Reshaping a minibinder against a bacterial CRM domain

The target is a bacterial CRM domain-containing protein, with this sequence: MLTGKQKRHLRALGHSLKPIIQIGKKEIEEALINEVNAALEHHELIKVKLLESCMLDKHESSEMLARACNAQVAQILGRTFLLYRPAETPVIVLPAAAKPARAQS

The starting design is an 89-residue minibinder: DNIKIRRIKMLAIYDKEGRLILYTLEAKATKDGIIYEVNVNGEDNGDKEGVVDVSILIEHDGKSFYDEFKAYSKEEVDYLTEKIIREVI

Here is the predicted structure of the unmutated complex.
Amino acid sequence: MLTGKQKRHLRALGHSLKPIIQIGKKEIEEALINEVNAALEHHELIKVKLLESCMLDKHESSEMLARACNAQVAQILGRTFLLYRPAETPVIVLPAAAKPARAQS
Amino acid sequence: DNIKIRRIKMLAIYDKEGRLILYTLEAKATKDGIIYEVNVNGEDNGDKEGVVDVSILIEHDGKSFYDEFKAYSKEEVDYLTEKIIREVI
């Protein structure tokens, strides 16, 4: 699960990305899932665009695709969303989740 | 200059304490006959109570402006969004 700080980091990396995955009238089928899995393994963070021909709601489609690909949604903005899944050999380094809750001496 | 902002779709979702947890806006801003596409998304970041992380994207003709800010209410998101639009376009 991504923290707010981790999502901010991913948004900073991803806002200028071009969408390499598009969801159209076929919605979320096996071929799309396979394409997304390959893209996540290669890039870890990708931008997905919902074409106007897609009948799915953006919140519904982002959640469906994230679940199908064992990924997390880092952002929904307009008709795009960012998906994140670390690769087998991760390249993207996320910031720590929280500062220490206790002082140690 | 004459800036007009037209809201197309807006969604604001609150928790039972009345705190904003999700905000989305699709809008068009017009200046001097040029139409800019505006998209805003805010969500509770989970790091601090009552704080929403907001992203704003303003696009025209393949060019874009992107920024982020924090807000504590729908009214603050609306105010900062309009302020940024007027400053950018």

The binder lays a beta sheet and a loop against the target. Its acidic residues Glu43, Asp47, Asp53 and Glu68 face a target helix carrying Lys7, Arg8 and Arg11. Nearby, the binder's Asn41, Ser55, Leu57 and Tyr66 meet the target strand that runs through Gln75, Ile76 and Leu77. All structures and binding effects here are computed rather than measured, and they may be mistaken.

Each mutant carries one or more swaps, always in the binder, and is compared with the template, meaning the best design up to that point.

1. Asp53Tyr replaces a strand residue that rests against the target's Arg8 and forms salt bridges with Arg8 and Arg11. The mutant scores below the starting design. It has no reliable pose, so the tyrosine's contacts are unknown, but a bulky neutral ring is probably a poor substitute for a small carboxylate between arginines.

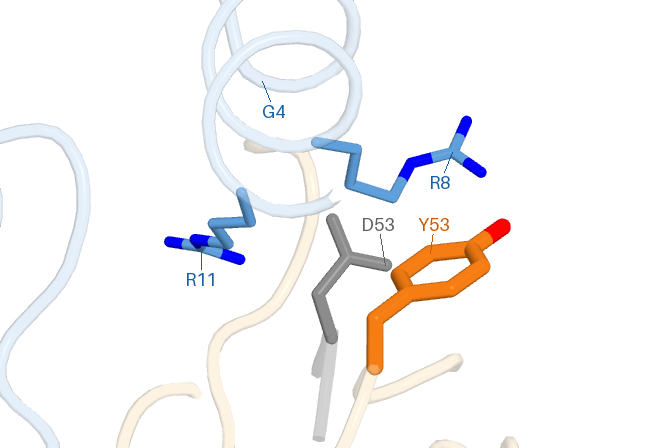
Asp53Tyr beside the target's Gly4, Arg8 and Arg11, with the old side chain in gray, the new one in orange and target residues in blue. Here and below, any dashes link polar atoms that lie close in one sampled model; the text follows the consensus of the predictions, so the two can differ.

2. Asp47Tyr alters a loop residue that touches the target's Gly4, hydrogen-bonds to the backbone of Lys5 and pairs with Arg8. The swap is expected to reduce affinity. Tyrosine finds no lasting contact with the target, so the loop appears to surrender its salt bridge for nothing in return.

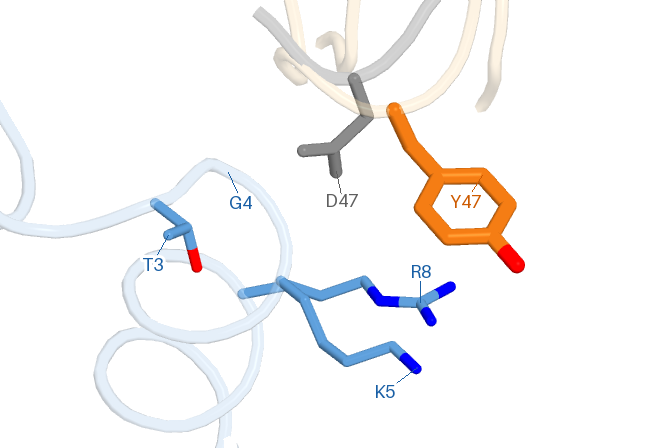
Asp47Tyr with the target's Thr3, Gly4, Lys5 and Arg8.

3. Tyr66Ala trims away a ring that lies against the target's His15 and Leu77 and hydrogen-bonds to Gln75. This mutant scores far below the template, and its placement on the target is uncertain. A methyl group can neither cover that surface nor supply a hydrogen bond, which likely explains the loss.

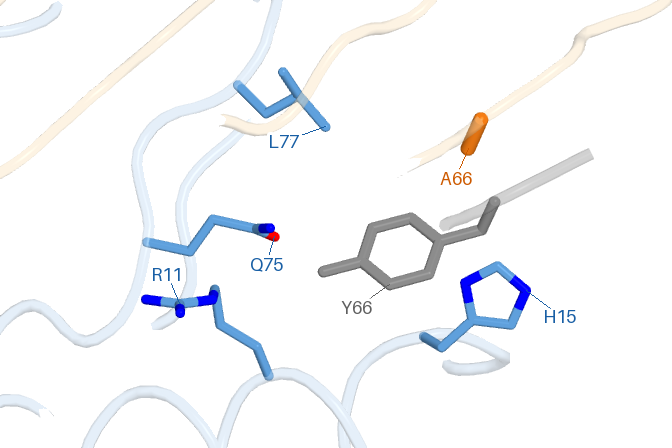
Tyr66Ala with the target's Arg11, His15, Gln75 and Leu77.

4. Asn41Gly removes a side chain that hydrogen-bonds to the backbone of the target's Ile76 and presses on Ile76 and Leu77. The mutant scores above the template and takes its place. Glycine only grazes those residues. Elsewhere, the binder's Asp47 leaves the target's Gly4, and the binder's Lys70 no longer sits near the like charge of Arg8. Removing the side chain may let the sheet settle more comfortably, though the contacts alone do not establish this.

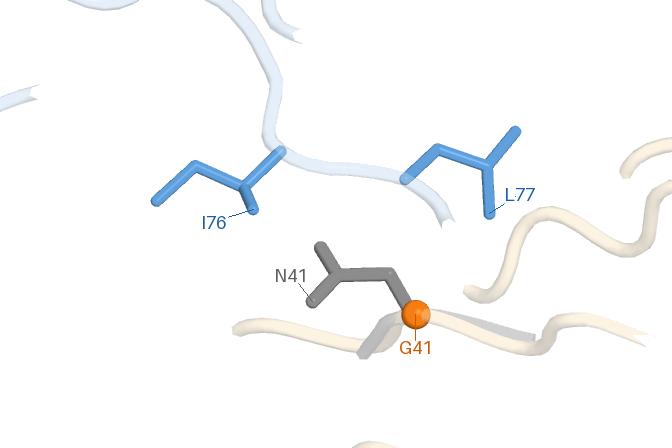
Asn41Gly with the target's Ile76 and Leu77.

5. Glu43Lys, Asn45Asp and Glu68Met come together. In the template, Glu43 forms salt bridges with the target's Lys7 and Arg11, the backbone of Asn45 hydrogen-bonds to Arg8, and Glu68 pairs with Arg11. The combination is expected to reduce affinity sharply. Lys43 now puts positive charge beside Lys7, Met68 leans on the target's Ala12, and Asp45 touches Gly4 and pairs with Arg11, while the binder's Asp53 loses its bridge to that arginine. Charge repulsion is a plausible contributor, but the blame cannot be divided among the swaps.

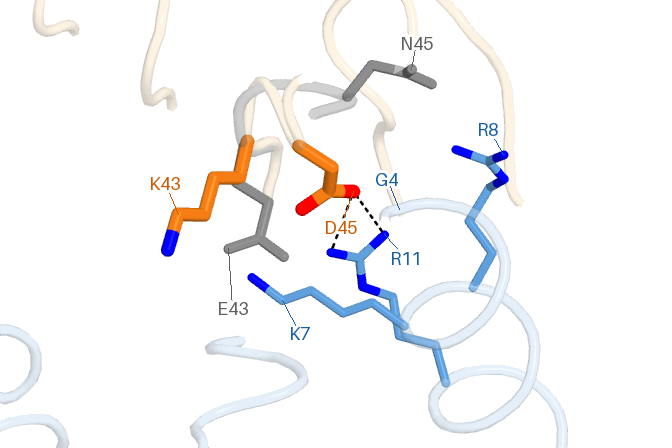
Asn45Asp and Glu43Lys with the target's Gly4, Lys7, Arg8 and Arg11, the old binder overlaid on the new pose.

6. Lys48Glu reverses the charge of a loop residue with no persistent target contact. The swap is expected to enhance affinity, and it joins Gly41 in the template. Glutamate makes no steady contact either. One possibility is that shedding a positive charge helps near such a basic target surface.

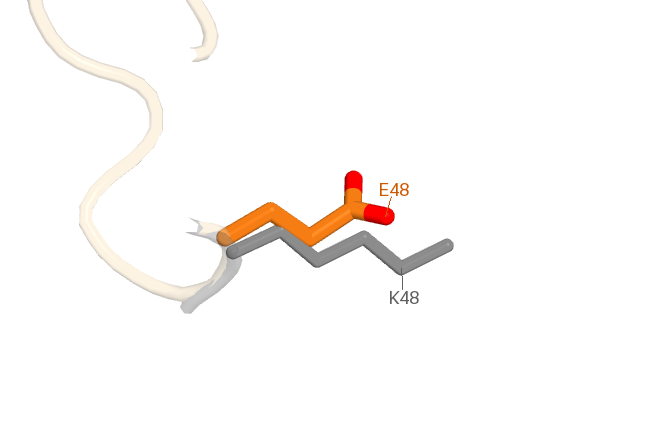
Lys48Glu, with no target residue near enough to be drawn.

7. Asp47Glu lengthens the loop acid that pairs with the target's Arg8. It scores below the template. The salt bridge survives, but the backbone hydrogen bond from the binder's Asn45 to Arg8 disappears. Taken with the tyrosine mutant, this suggests that the position needs both the charge and the short reach of aspartate.

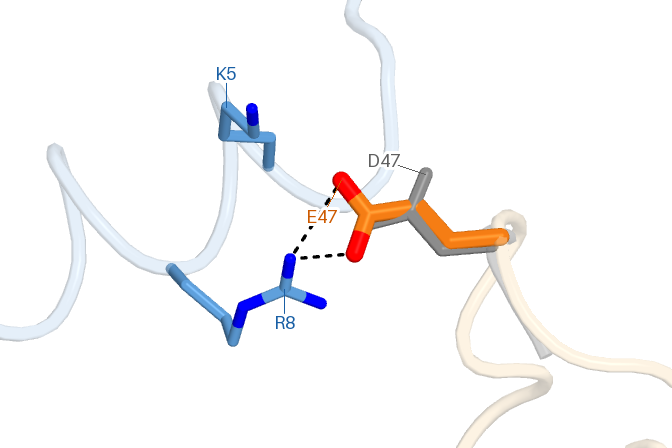
Asp47Glu with the target's Lys5 and Arg8.

8. Glu68Asp shortens a strand acid that forms a salt bridge with the target's Arg11. The predicted result is a large reduction in affinity. Aspartate holds no consistent contact with the target, presumably because its carboxylate falls short of the arginine.

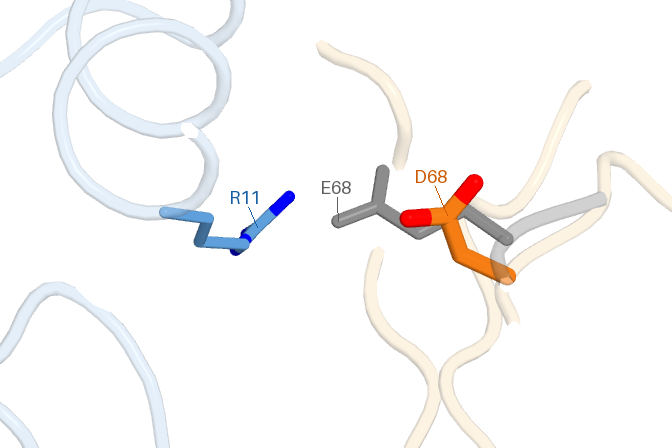
Glu68Asp with the target's Arg11.

9. Glu43Thr puts a small neutral residue in place of the acid that bridges the target's Lys7 and Arg11. The mutant scores far below the template. Threonine does not engage the target, and the binder's Asn45 loses its backbone bond to Arg8. New contacts from the binder's Glu26 to the target's Lys58, and from Asp47 to the target's Gly4, fail to compensate. Consistent with the earlier mutant containing Lys43, negative charge seems important here.

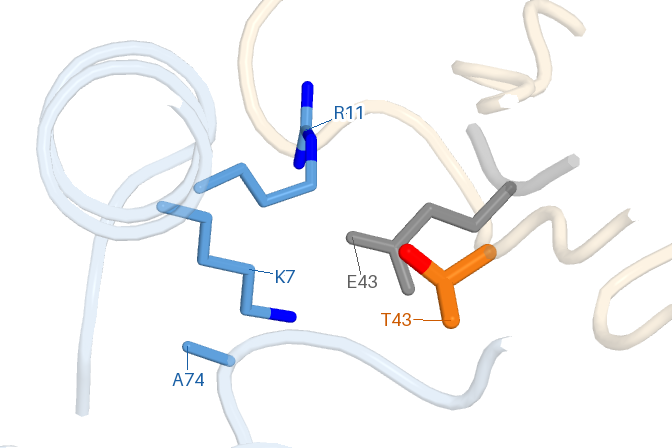
Glu43Thr with the target's Lys7, Arg11 and Ala74.

10. Asn45Gln adds a methylene to the loop residue whose backbone bonds to the target's Arg8. Affinity is expected to fall steeply. Glutamine lies against the target's Gly4 and Lys7, and the whole binder shifts. Its Glu43 loses the target's Arg11, Ser55 and Tyr66 stop packing on the target's Leu77, and its Lys9 approaches the like charge of the target's Lys58. Despite some fresh contacts around the target's Leu77 and Arg79, the altered loop seems to pull the interface out of register.

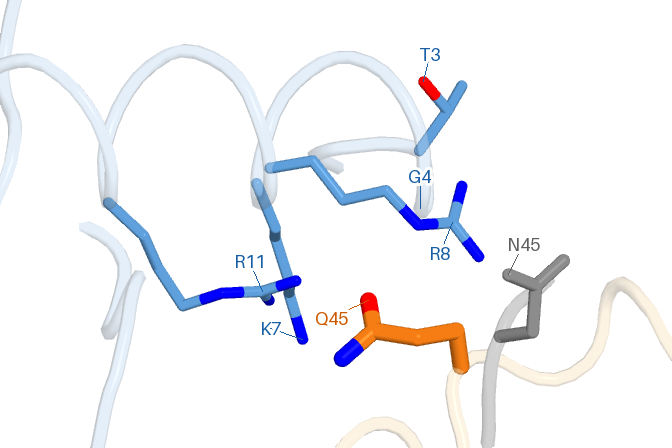
Asn45Gln with the target's Thr3, Gly4, Lys7, Arg8 and Arg11.

11. Thr24Asp, Asn39Phe and Glu49Leu are made at once. Thr24 only brushes the target's Lys58 and His59, Asn39 sits on Gly78, and Glu49 has no stable target contact. The mutant scores above the template, and all three swaps are carried forward. Asp24 forms a salt bridge with Lys58 and both hydrogen-bonds to and rests on His59. Phe39 covers Gly78 and Arg79, while Leu49 stays clear of the target. The binder's Glu26 and Glu37 also pair with Arg79. The broader interface probably accounts for the gain, although this mutant cannot credit any single swap.

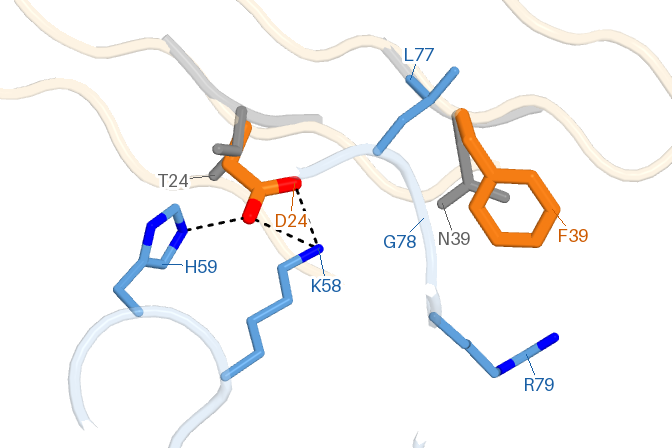
Asn39Phe and Thr24Asp with the target's Lys58, His59, Leu77, Gly78 and Arg79.

12. Asn45Asp, Leu49Val and Glu68Arg are combined. Asn45 makes its backbone bond to the target's Arg8, Leu49 has no regular contact, and Glu68 by now only skims Arg11 and Ala12. Together they score far below the template. Asp45 gains a salt bridge to Arg8, Arg68 hydrogen-bonds to that residue's backbone, and Val49 remains unengaged. Adding an arginine beside a basic helix may be costly, as may disturbing position 45, but neither effect is isolated.

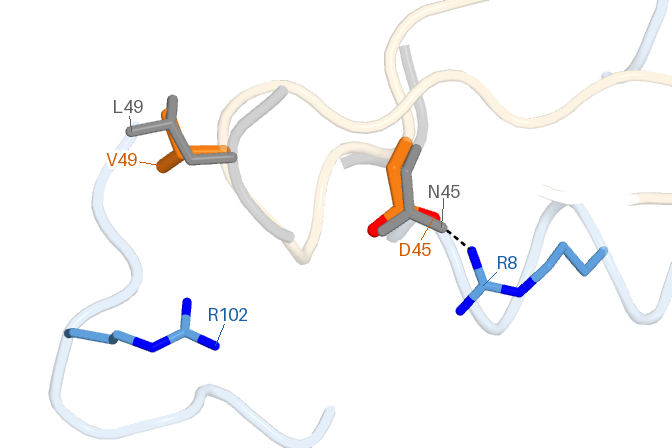
Asn45Asp and Leu49Val with the target's Arg8 and Arg102.

13. Leu57Lys introduces a charge where leucine packs against the target's Leu77. The mutant scores about level with the template, which keeps its leucine. Lysine still touches Leu77, probably through its hydrocarbon stem, and the binder's Phe39 now reaches Leu77 too. That packing may offset the cost of lying near the target's positive Lys47.

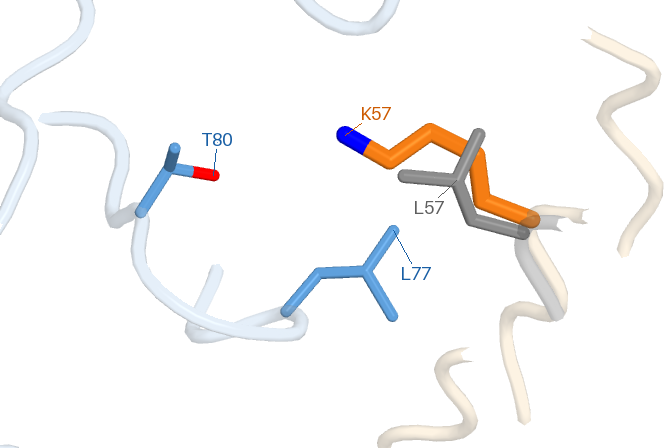
Leu57Lys with the target's Leu77 and Thr80.

14. Asp24Leu exchanges the acid that engages the target's Lys58 and His59 for a hydrophobic residue. The swap is expected to reduce affinity. Leucine instead contacts the target's Met55 and Ile76, which is apparently worth less than the salt bridge and hydrogen bond. This supports a real contribution from Asp24 in mutant 11.

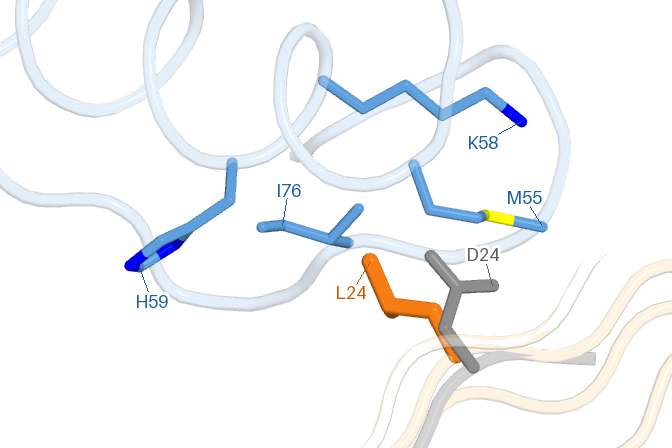
Asp24Leu with the target's Met55, Lys58, His59 and Ile76.

15. Glu48Gln neutralizes a loop residue that has no steady partner on the target. Predicted affinity is essentially unchanged, and Glu48 stays. Glutamine also makes no lasting contact, suggesting that the earlier gain here came from removing lysine more than from adding an acid.

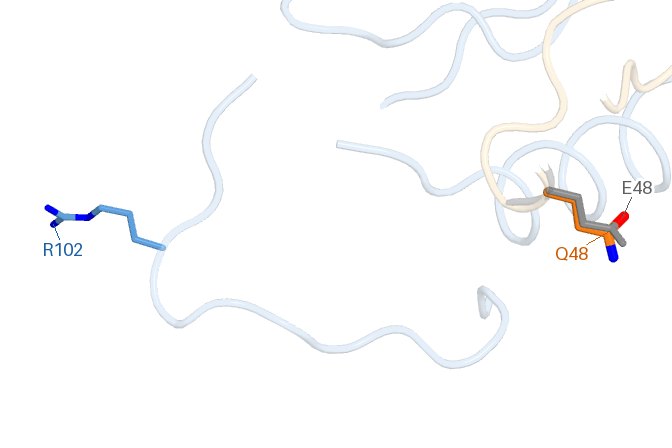
Glu48Gln with the target's Arg102.

16. Leu11Phe, Leu22Phe and Glu48Asp arrive together. Leu11 scarcely reaches the target's His59, Leu22 packs against it, and Glu48 has no steady contact. This mutant scores below the template. Phe22 keeps the His59 contact, while Phe11 and Asp48 hold none. The larger rings add no new partners, but the contacts do not reveal which swap hurts.

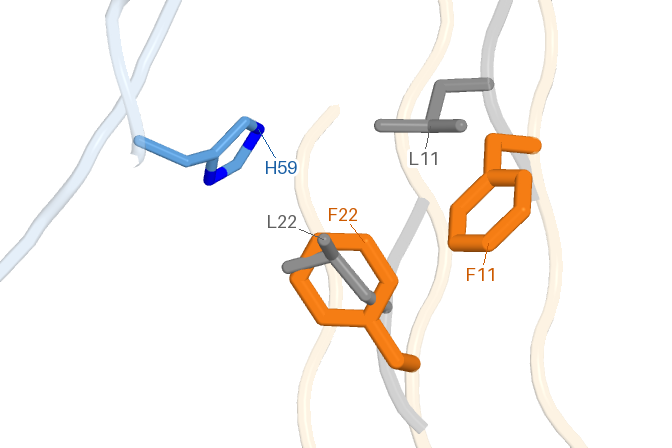
Leu22Phe and Leu11Phe with the target's His59.

The best design overall is mutant 11, which carries Thr24Asp, Asn39Phe, Asn41Gly, Lys48Glu and Glu49Leu. It scores far above the starting design, and its interface is predicted with confidence.

Its sequence is: DNIKIRRIKMLAIYDKEGRLILYDLEAKATKDGIIYEVFVGGEDNGDELGVVDVSILIEHDGKSFYDEFKAYSKEEVDYLTEKIIREVI

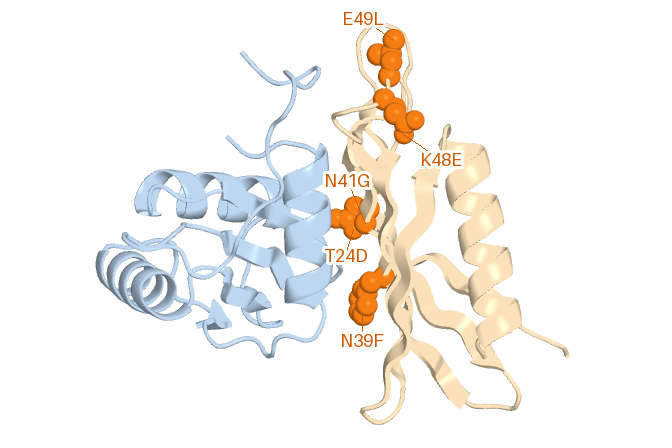
The whole final complex, with the target in pale blue, the binder in pale orange and side chains that differ from the start as orange spheres.

For this target, the predictions favor acids of the right length facing the basic helix. On the binder, that means Glu43 for the target's Lys7 and Arg11, Asp47 for Arg8, and Asp53 for both arginines. Glutamate is preferred at position 68, even though its contact is faint in the final design, and asparagine at 45.

Against the target's strand, the predictions favor Tyr66 covering His15 and Leu77 and bonding to Gln75, with Ser55 alongside, glycine at 41, and a chain at 57 that can pack on Leu77. Farther along, the preferred arrangement sets Asp24 against the target's Lys58 and His59, Leu22 on His59, and Phe39 over Gly78 and Arg79, with Glu26 and Glu37 pairing with that arginine.

The predictions disfavor adding positive charge near the basic helix, including lysine at 48, as well as stripping the ring from 66 or trading the paired acids for neutral residues. Even conservative swaps deserve caution, since one methylene more at 45 or 47, or one fewer at 68, is expected to weaken binding.